User: The target is the universal stress protein UspA from Xanthomonadales: MRDILVHISRYPNWTGGVEYAAHLAAALGAALTGAYVYPSPLYMMPPYGSPELLSAMIENAQSMEEGALRVREAFAAWAAERGVAHTNWQVAEGYLPDTLGQICNWHDLLVVERDPDLLWGAPQALATLMLQVGVPCVVVPGDRRFASAPRRVALAWNGAPEAARAIHAAIPLLRGAEAVFLLCGDRRDLYSGASFKPPFSMTEHLARHGVAVQRRVVDAADEEAGTALLAASADCGADFLVMGAYGRSRFSEWAFGGATRQVLAEAPMPVLMRH

The starting design is a 76-residue minibinder: MDDLKRLFFVVMESLENFASLESFKKILKDYFKFLKKQLKKAIKEGDIEKIEFILDSIEELKELQKKIMKKFKKEQ

Structure prediction before any mutation:
């Protein structure tokens, strides 16, 4: 995990999400890219649009671009004070999900901020962003600041491929953590009716990666999985949660589907998600 | 309808990240004017879904306007 991308929604007053991305980059010795994306009125205006509205939006977009280009050195200096040696500053015109999706192809992680007061910070919008990108996403609560990279990490493990991908993506962060908790459902029915019941242990798998975990059983119905997961994370004192999102199909909510929406809306700590 | 929803997202993003209060007011005024034209058209066509979306959009814009004007006064 060497290239971390953070979505910049506001400058030059760097938000808690941007600060958290700097904490991750410093802890991993990674480069940090700040990406500011402003809308493209010409590309996104419907054919029956208003010429007056279009003109106003173009003028605003030009002013926003000029302002963003001026803060490149400030971002680098701010990040350097936080232990980030290498930064990139990307100003791009476009539709945010498409544009971040393209930029993500040269990065290992996307950091975004949950803020219900912002268009692209609301839970529904964050879900859209996650489904458009090919990298894991860290969603940071925008209503507070976090002092450090993950120290006490909860891993949601249900045996599904998206959960495995999330845990595997998190391994570099898990090695630096003080404690790691494997939150398991006692869901033996996950393999019920199958002729093959895998004899493997996620605990042993993570140990081979140099990560010691403390196993915790979470016994809850599927419709309560989100509440139970957040409660178990709180009981462990977790400051970071790792989970799979939306199953293998973006139209399927099975295997943390309902939990994904609840965590996006309510989690009090940063969450790494992978679909 | 998808074009109308896409325009809403672009305008709201511009109104959240405006260059000046003057720019904010200009975009807001012109978008309200556009929405009024689209509402009249949706009523003539009997398009209930478009009518509801446009009315919801107007309400959200009024709430955003109140929030931005309040925030701007506090920061001065």

How does it sit?

Reply: The binder's first two helices lie against a target helix bearing Leu53, Ala56, Met57 and Asn60. Its first helix also reaches the target loops around Met44 and Leu119. All structures and outcomes here are computed predictions, with no binding measurements behind them.

User: Binder Asn17, in the loop between those helices, rests against target Met64. What does N17M do?

Reply: It scores above the start and is kept. Met17 meets target Tyr36 and Tyr38, whose aromatic rings probably suit a flexible, nonpolar side chain better than a short amide.

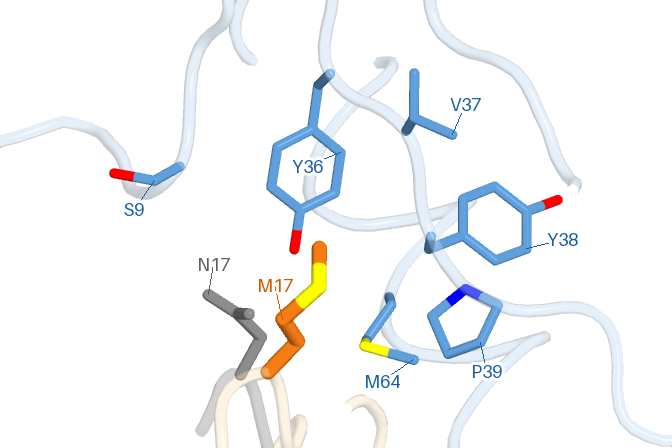
N17M beside target Tyr36, Tyr38 and Met64, with the old side chain gray, the new one orange and the target's residues blue. Dashes in these pictures mark polar contacts in a single prediction; only those that persist from model to model count as bonds in the text.

User: In the first helix, binder Val10 touches target Met44 and Met57, while binder Glu16 touches target Leu118 and hydrogen-bonds to the Leu119 backbone. What about V10I with E16P?

Reply: The pair falls far behind in the prediction, and the binder cannot be placed reliably. Proline may distort the helix and cannot make that hydrogen bond, though neither substitution is tested alone.

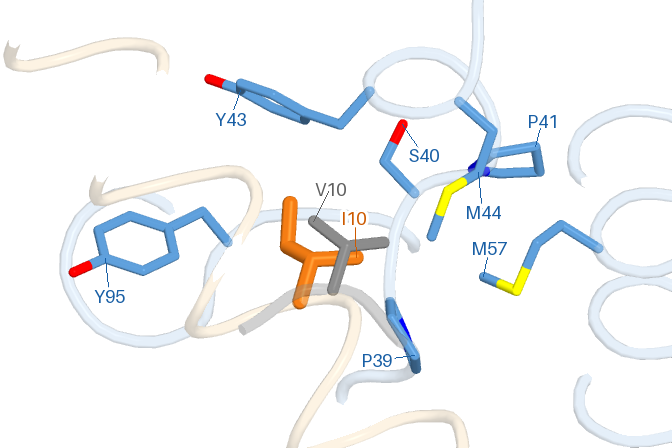
V10I near target Tyr43, Met44 and Met57.

User: Binder Ser14 grazes target Pro39, Met57 and Asn60, and binder Ser23, in the second helix, contacts that same Asn60. How do S14N and S23L fare?

Reply: They are predicted to stabilize the complex, and both join the best design so far. Asn14 lies against target Met57 and hydrogen-bonds to Asn60, while Leu23 covers target Glu59 and Asn60. The longer side chains plausibly fill space the serines leave open.

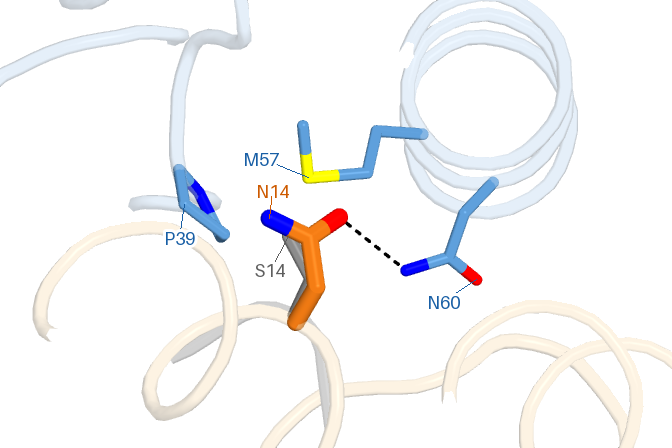
S14N with target Pro39, Met57 and Asn60.

User: Binder Asp3 now touches target Tyr48, and binder Val10 still meets target Met44 and Met57. What happens with D3Q and V10L?

Reply: This variant scores far below the best design so far. Gln3 finds no steady partner, and Leu10 retains only target Met57. The lost contacts may matter in this background.

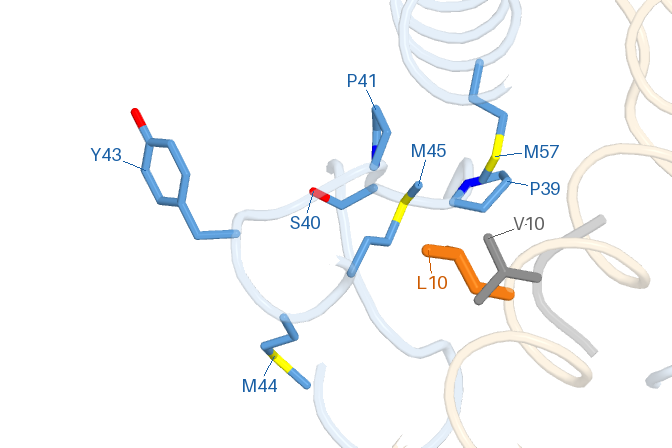
V10L among target Tyr43, Met44 and Met57.

User: Binder Leu7 nestles against target Met44, Tyr48 and Leu53, and binder Val11 also touches that Leu53. What about L7I with V11P?

Reply: The prediction is a strongly destabilized complex, with no dependable binding position. A mid-helix proline breaks backbone hydrogen bonding, making it the likelier cause, but isoleucine's branching could contribute.

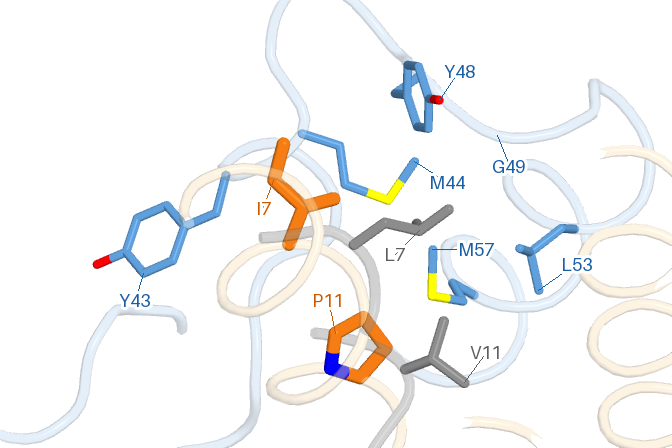
L7I and V11P laid onto the earlier design's pose, near target Met44, Tyr48 and Leu53.

User: Binder Lys26, in the second helix, lies against target Ala56. And K26L?

Reply: It comes out far behind in the prediction. Leu26 contacts target Leu53 instead, and binder Leu7 loses that partner. Lysine may also suit the nearby acidic Glu59 of the target, with which it pairs in the starting model.

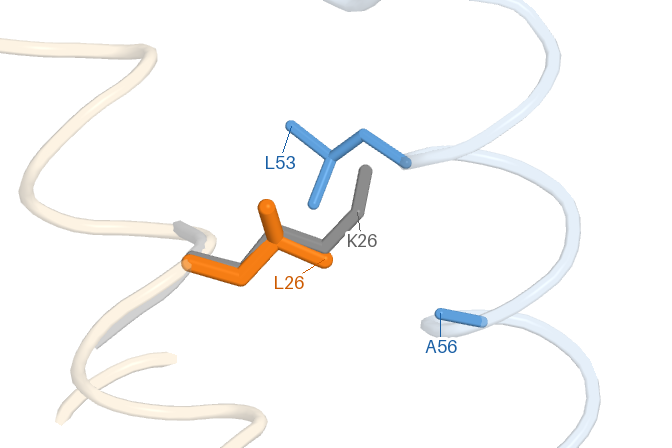
K26L near target Leu53 and Ala56, with the old binder laid onto the new pose.

User: Binder Phe18, in the loop, only brushes target Asn60 and Met64. What if F18A accompanies D3Q and V10L?

Reply: The trio scores far below the best design so far, and its placement is uncertain. The other two substitutions already fare poorly here, so this says little about Ala18.

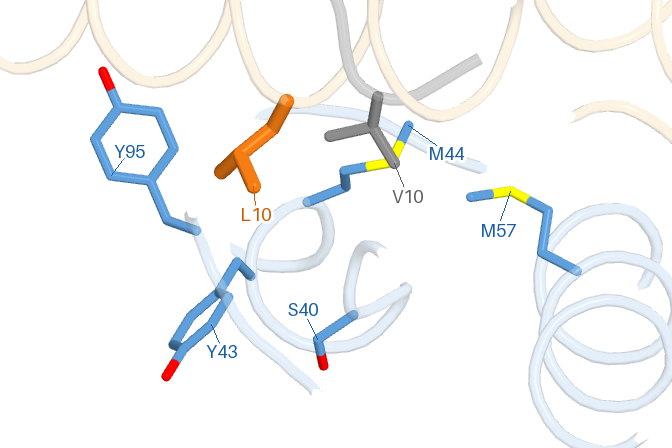
V10L near target Tyr43, Met44 and Met57.

User: In the second helix, binder Ile27 sits on target Ala56, Met57 and Asn60, and binder Gln38 skims target Tyr48, which binder Asp3 also touches. How about D3Q, I27V and Q38E?

Reply: Together they are predicted to destabilize the complex greatly, leaving no trustworthy arrangement. Shortening the central isoleucine may contribute, but the three effects cannot be separated.

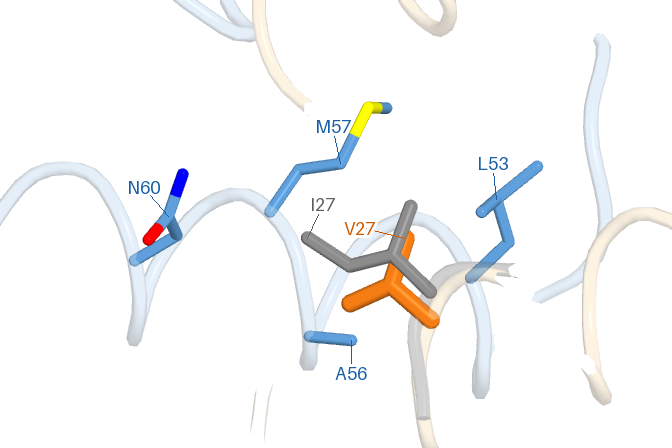
I27V laid onto the earlier design's pose, facing target Ala56, Met57 and Asn60.

User: Binder Asp30 lies against target Glu52 and Leu53, while binder Phe8 and Ser57 have no steady target contact. What do F8N, D30A and S57A do?

Reply: They come out ahead in the prediction, and all three carry forward. Ala30 keeps the same neighbours, binder Lys33 gains a salt bridge to target Glu52, and the other two remain off the interface. Removing an acid beside a glutamate may relieve repulsion, though no variant isolates that.

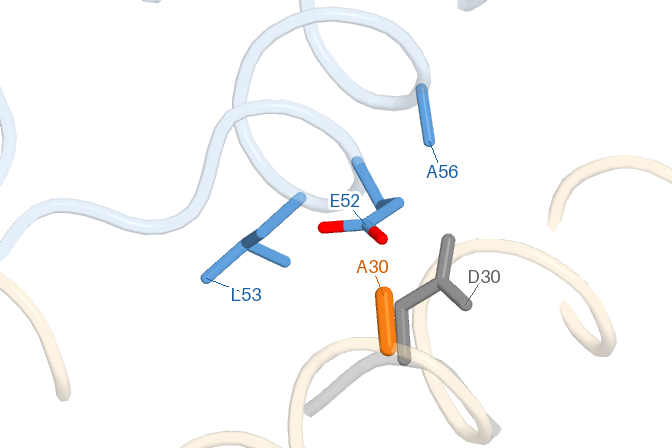
D30A beside target Glu52, Leu53 and Ala56.

User: Binder Val11 now touches target Leu53 and Met57, and binder Leu23 covers target Glu59 and Asn60. What about V11N with L23A?

Reply: The variant scores far below the best design so far. The binder shifts, with Asn11 just grazing target Tyr43 and Ala23 keeping only target Asn60. Both substitutions remove nonpolar surface that probably holds the helices in place.

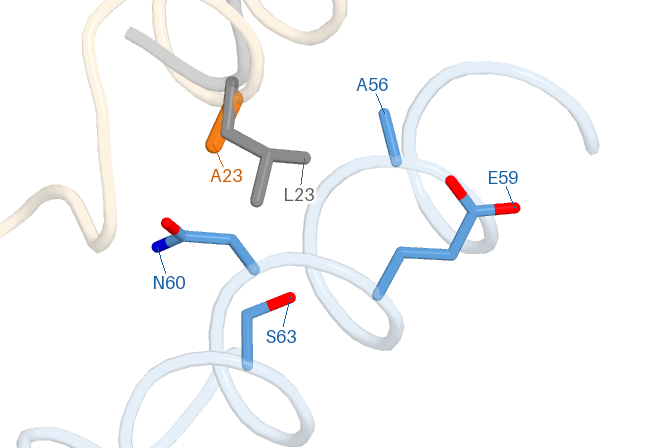
L23A near target Glu59, Asn60 and Ser63.

User: At this point binder Asp3 only grazes target Pro46, and binder Val10 touches target Tyr43. How do D3Q and V10L fare on this background?

Reply: Here they are predicted to stabilize the complex and are kept. Gln3 and binder Leu4 settle against target Tyr48, while Leu10 reaches target Met57. The pair now gains contacts it earlier lost or already had, so its value seems to depend on how the rest of the binder seats the helix.

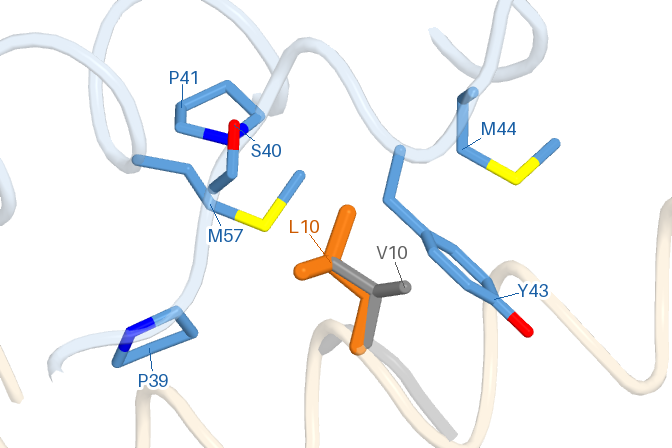
V10L surrounded by target Tyr43, Met44 and Met57.

User: Binder Phe18 still brushes target Asn60 and Met64, and binder Ile51, in the third helix, has no steady target partner. And F18A with I51A?

Reply: That pair comes out behind in the prediction. Ala18 only skims target Asn60, and binder Leu7 and Val11 lose target Leu53 and Met57, respectively. Trimming two large nonpolar residues may loosen the binder's own fold.

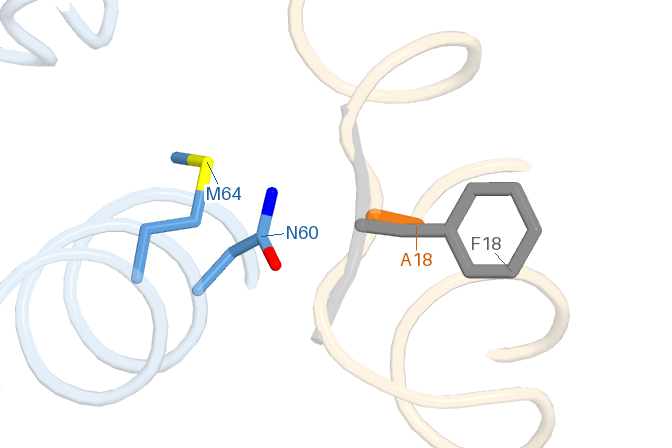
F18A beside target Asn60 and Met64.

User: Binder Gln38 lightly touches target Tyr48, and binder Gln65, in the third helix, makes no lasting contact. What about Q38E and Q65Y?

Reply: The variant scores about level with the best design so far and is not kept. Glu38 remains marginal and Tyr65 finds no partner, which probably explains the lack of effect.

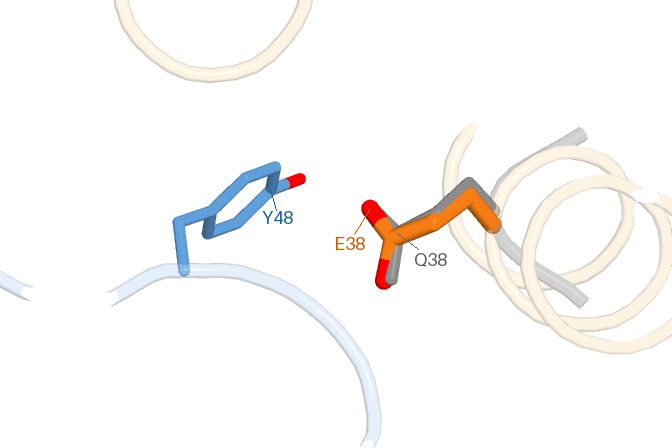
Q38E next to target Tyr48.

User: Binder Leu4 rests on target Tyr48, and binder Leu10 on target Met57. What do L4V and L10F do?

Reply: They are predicted to destabilize the complex substantially. Phe10 spreads across target Pro39, Ser40, Pro41, Met44 and Met57, but Val4 loses its contact, and binder Arg6 and Met17 lose hydrogen bonds. The ring may crowd the helix, or the shorter valine may weaken its hold.

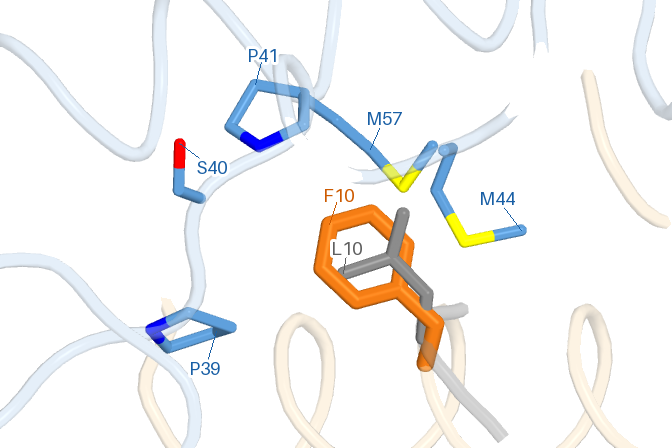
L10F among target Pro39, Pro41, Met44 and Met57.

User: Binder Ile27 still sits on target Ala56, Met57 and Asn60. What does I27V do alone?

Reply: It scores below the best design so far. Val27 no longer reaches target Asn60, and binder Met17 loses its backbone hydrogen bond there, although binder Asn14 gains contacts. Isoleucine's extra carbon appears to improve the fit.

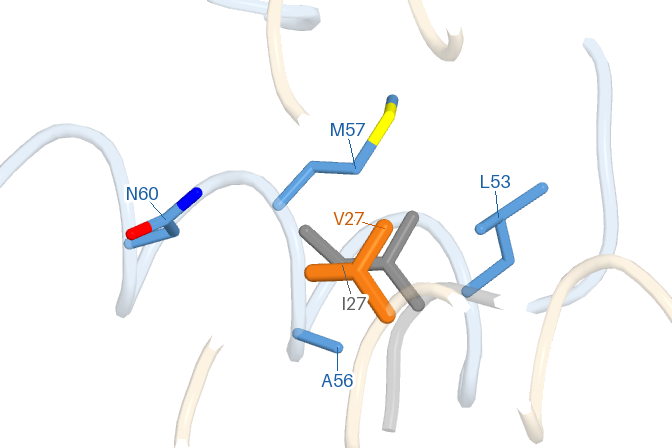
I27V against target Ala56, Met57 and Asn60.

User: Binder Asp2 and Leu64 have no steady target contacts, and binder Gln38 skims target Tyr48. How about D2E, Q38E and L64M?

Reply: The prediction is essentially unchanged, and they are not adopted. Glu2 and Met64 of the binder stay off the interface, and Glu38 still only skims the tyrosine, so little effect would be expected.

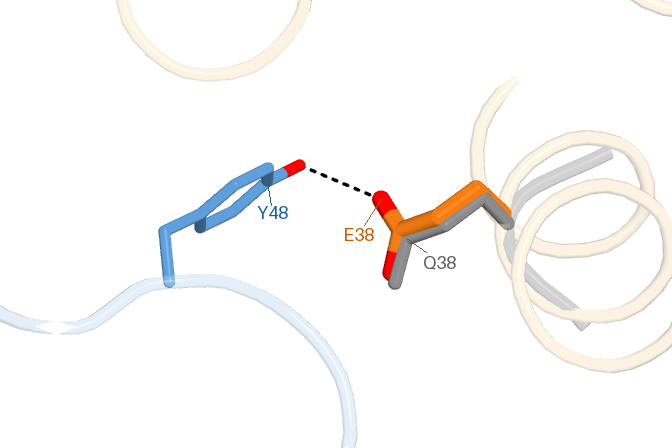
Q38E near target Tyr48.

User: And Q38E alone, at that same light contact with target Tyr48?

Reply: It scores about even with the best design so far, so Gln38 stays. Glu38 hydrogen-bonds to the tyrosine in this model, but an exposed bond competes with water and may add little.

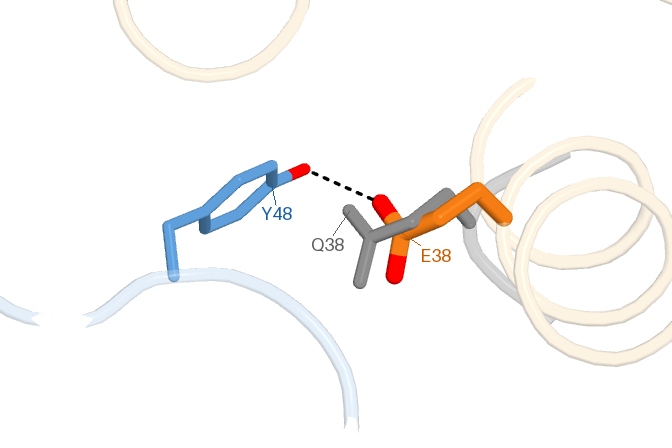
Q38E alongside target Tyr48.

User: Which design is best overall?

Reply: The one combining D3Q, F8N, V10L, S14N, N17M, S23L, D30A and S57A. It scores far above the start, with a confidently predicted interface.

Its sequence is: MDQLKRLNFLVMENLEMFASLELFKKILKAYFKFLKKQLKKAIKEGDIEKIEFILDAIEELKELQKKIMKKFKKEQ

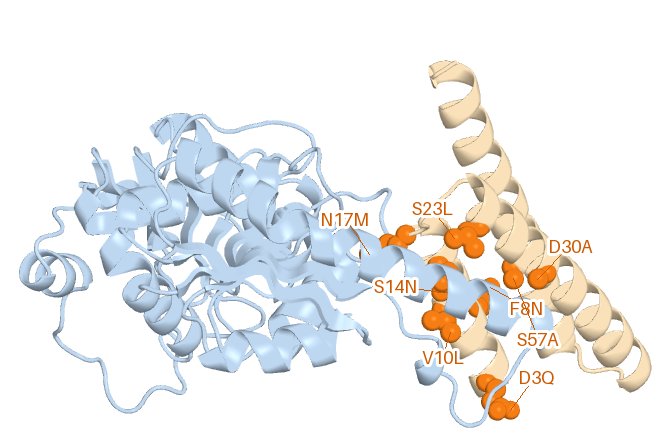
The final complex, with the target pale blue, the binder pale orange and the side chains that differ from the start as orange spheres.

User: So what does this target want from a binder?

Reply: The predictions favor nonpolar side chains of the right size. Binder Leu7, Leu10, Val11 and Ile27 cover the patch around target Leu53 and Met57, Leu4 and Phe34 flank target Tyr48, and Met17 reaches target Tyr36 and Tyr38. Leu10 is favored only together with Gln3, and only in the later background.

Around that core, the models favor binder Asn14 and Leu23 at target Asn60, and binder Glu13 and Glu16 hydrogen-bonding to the target loop holding Leu119 and Trp120. The target's acidic Glu52 and Glu59 suit binder Lys33 and Lys26, with a small, neutral residue at binder position 30.

The predictions argue against leucine at binder position 26 and valine at 27. With less certainty, because they come in combinations, they also disfavor proline in the first helix, a polar residue at 11, an aromatic ring at 10 and trimming the binder's large nonpolar residues to alanine.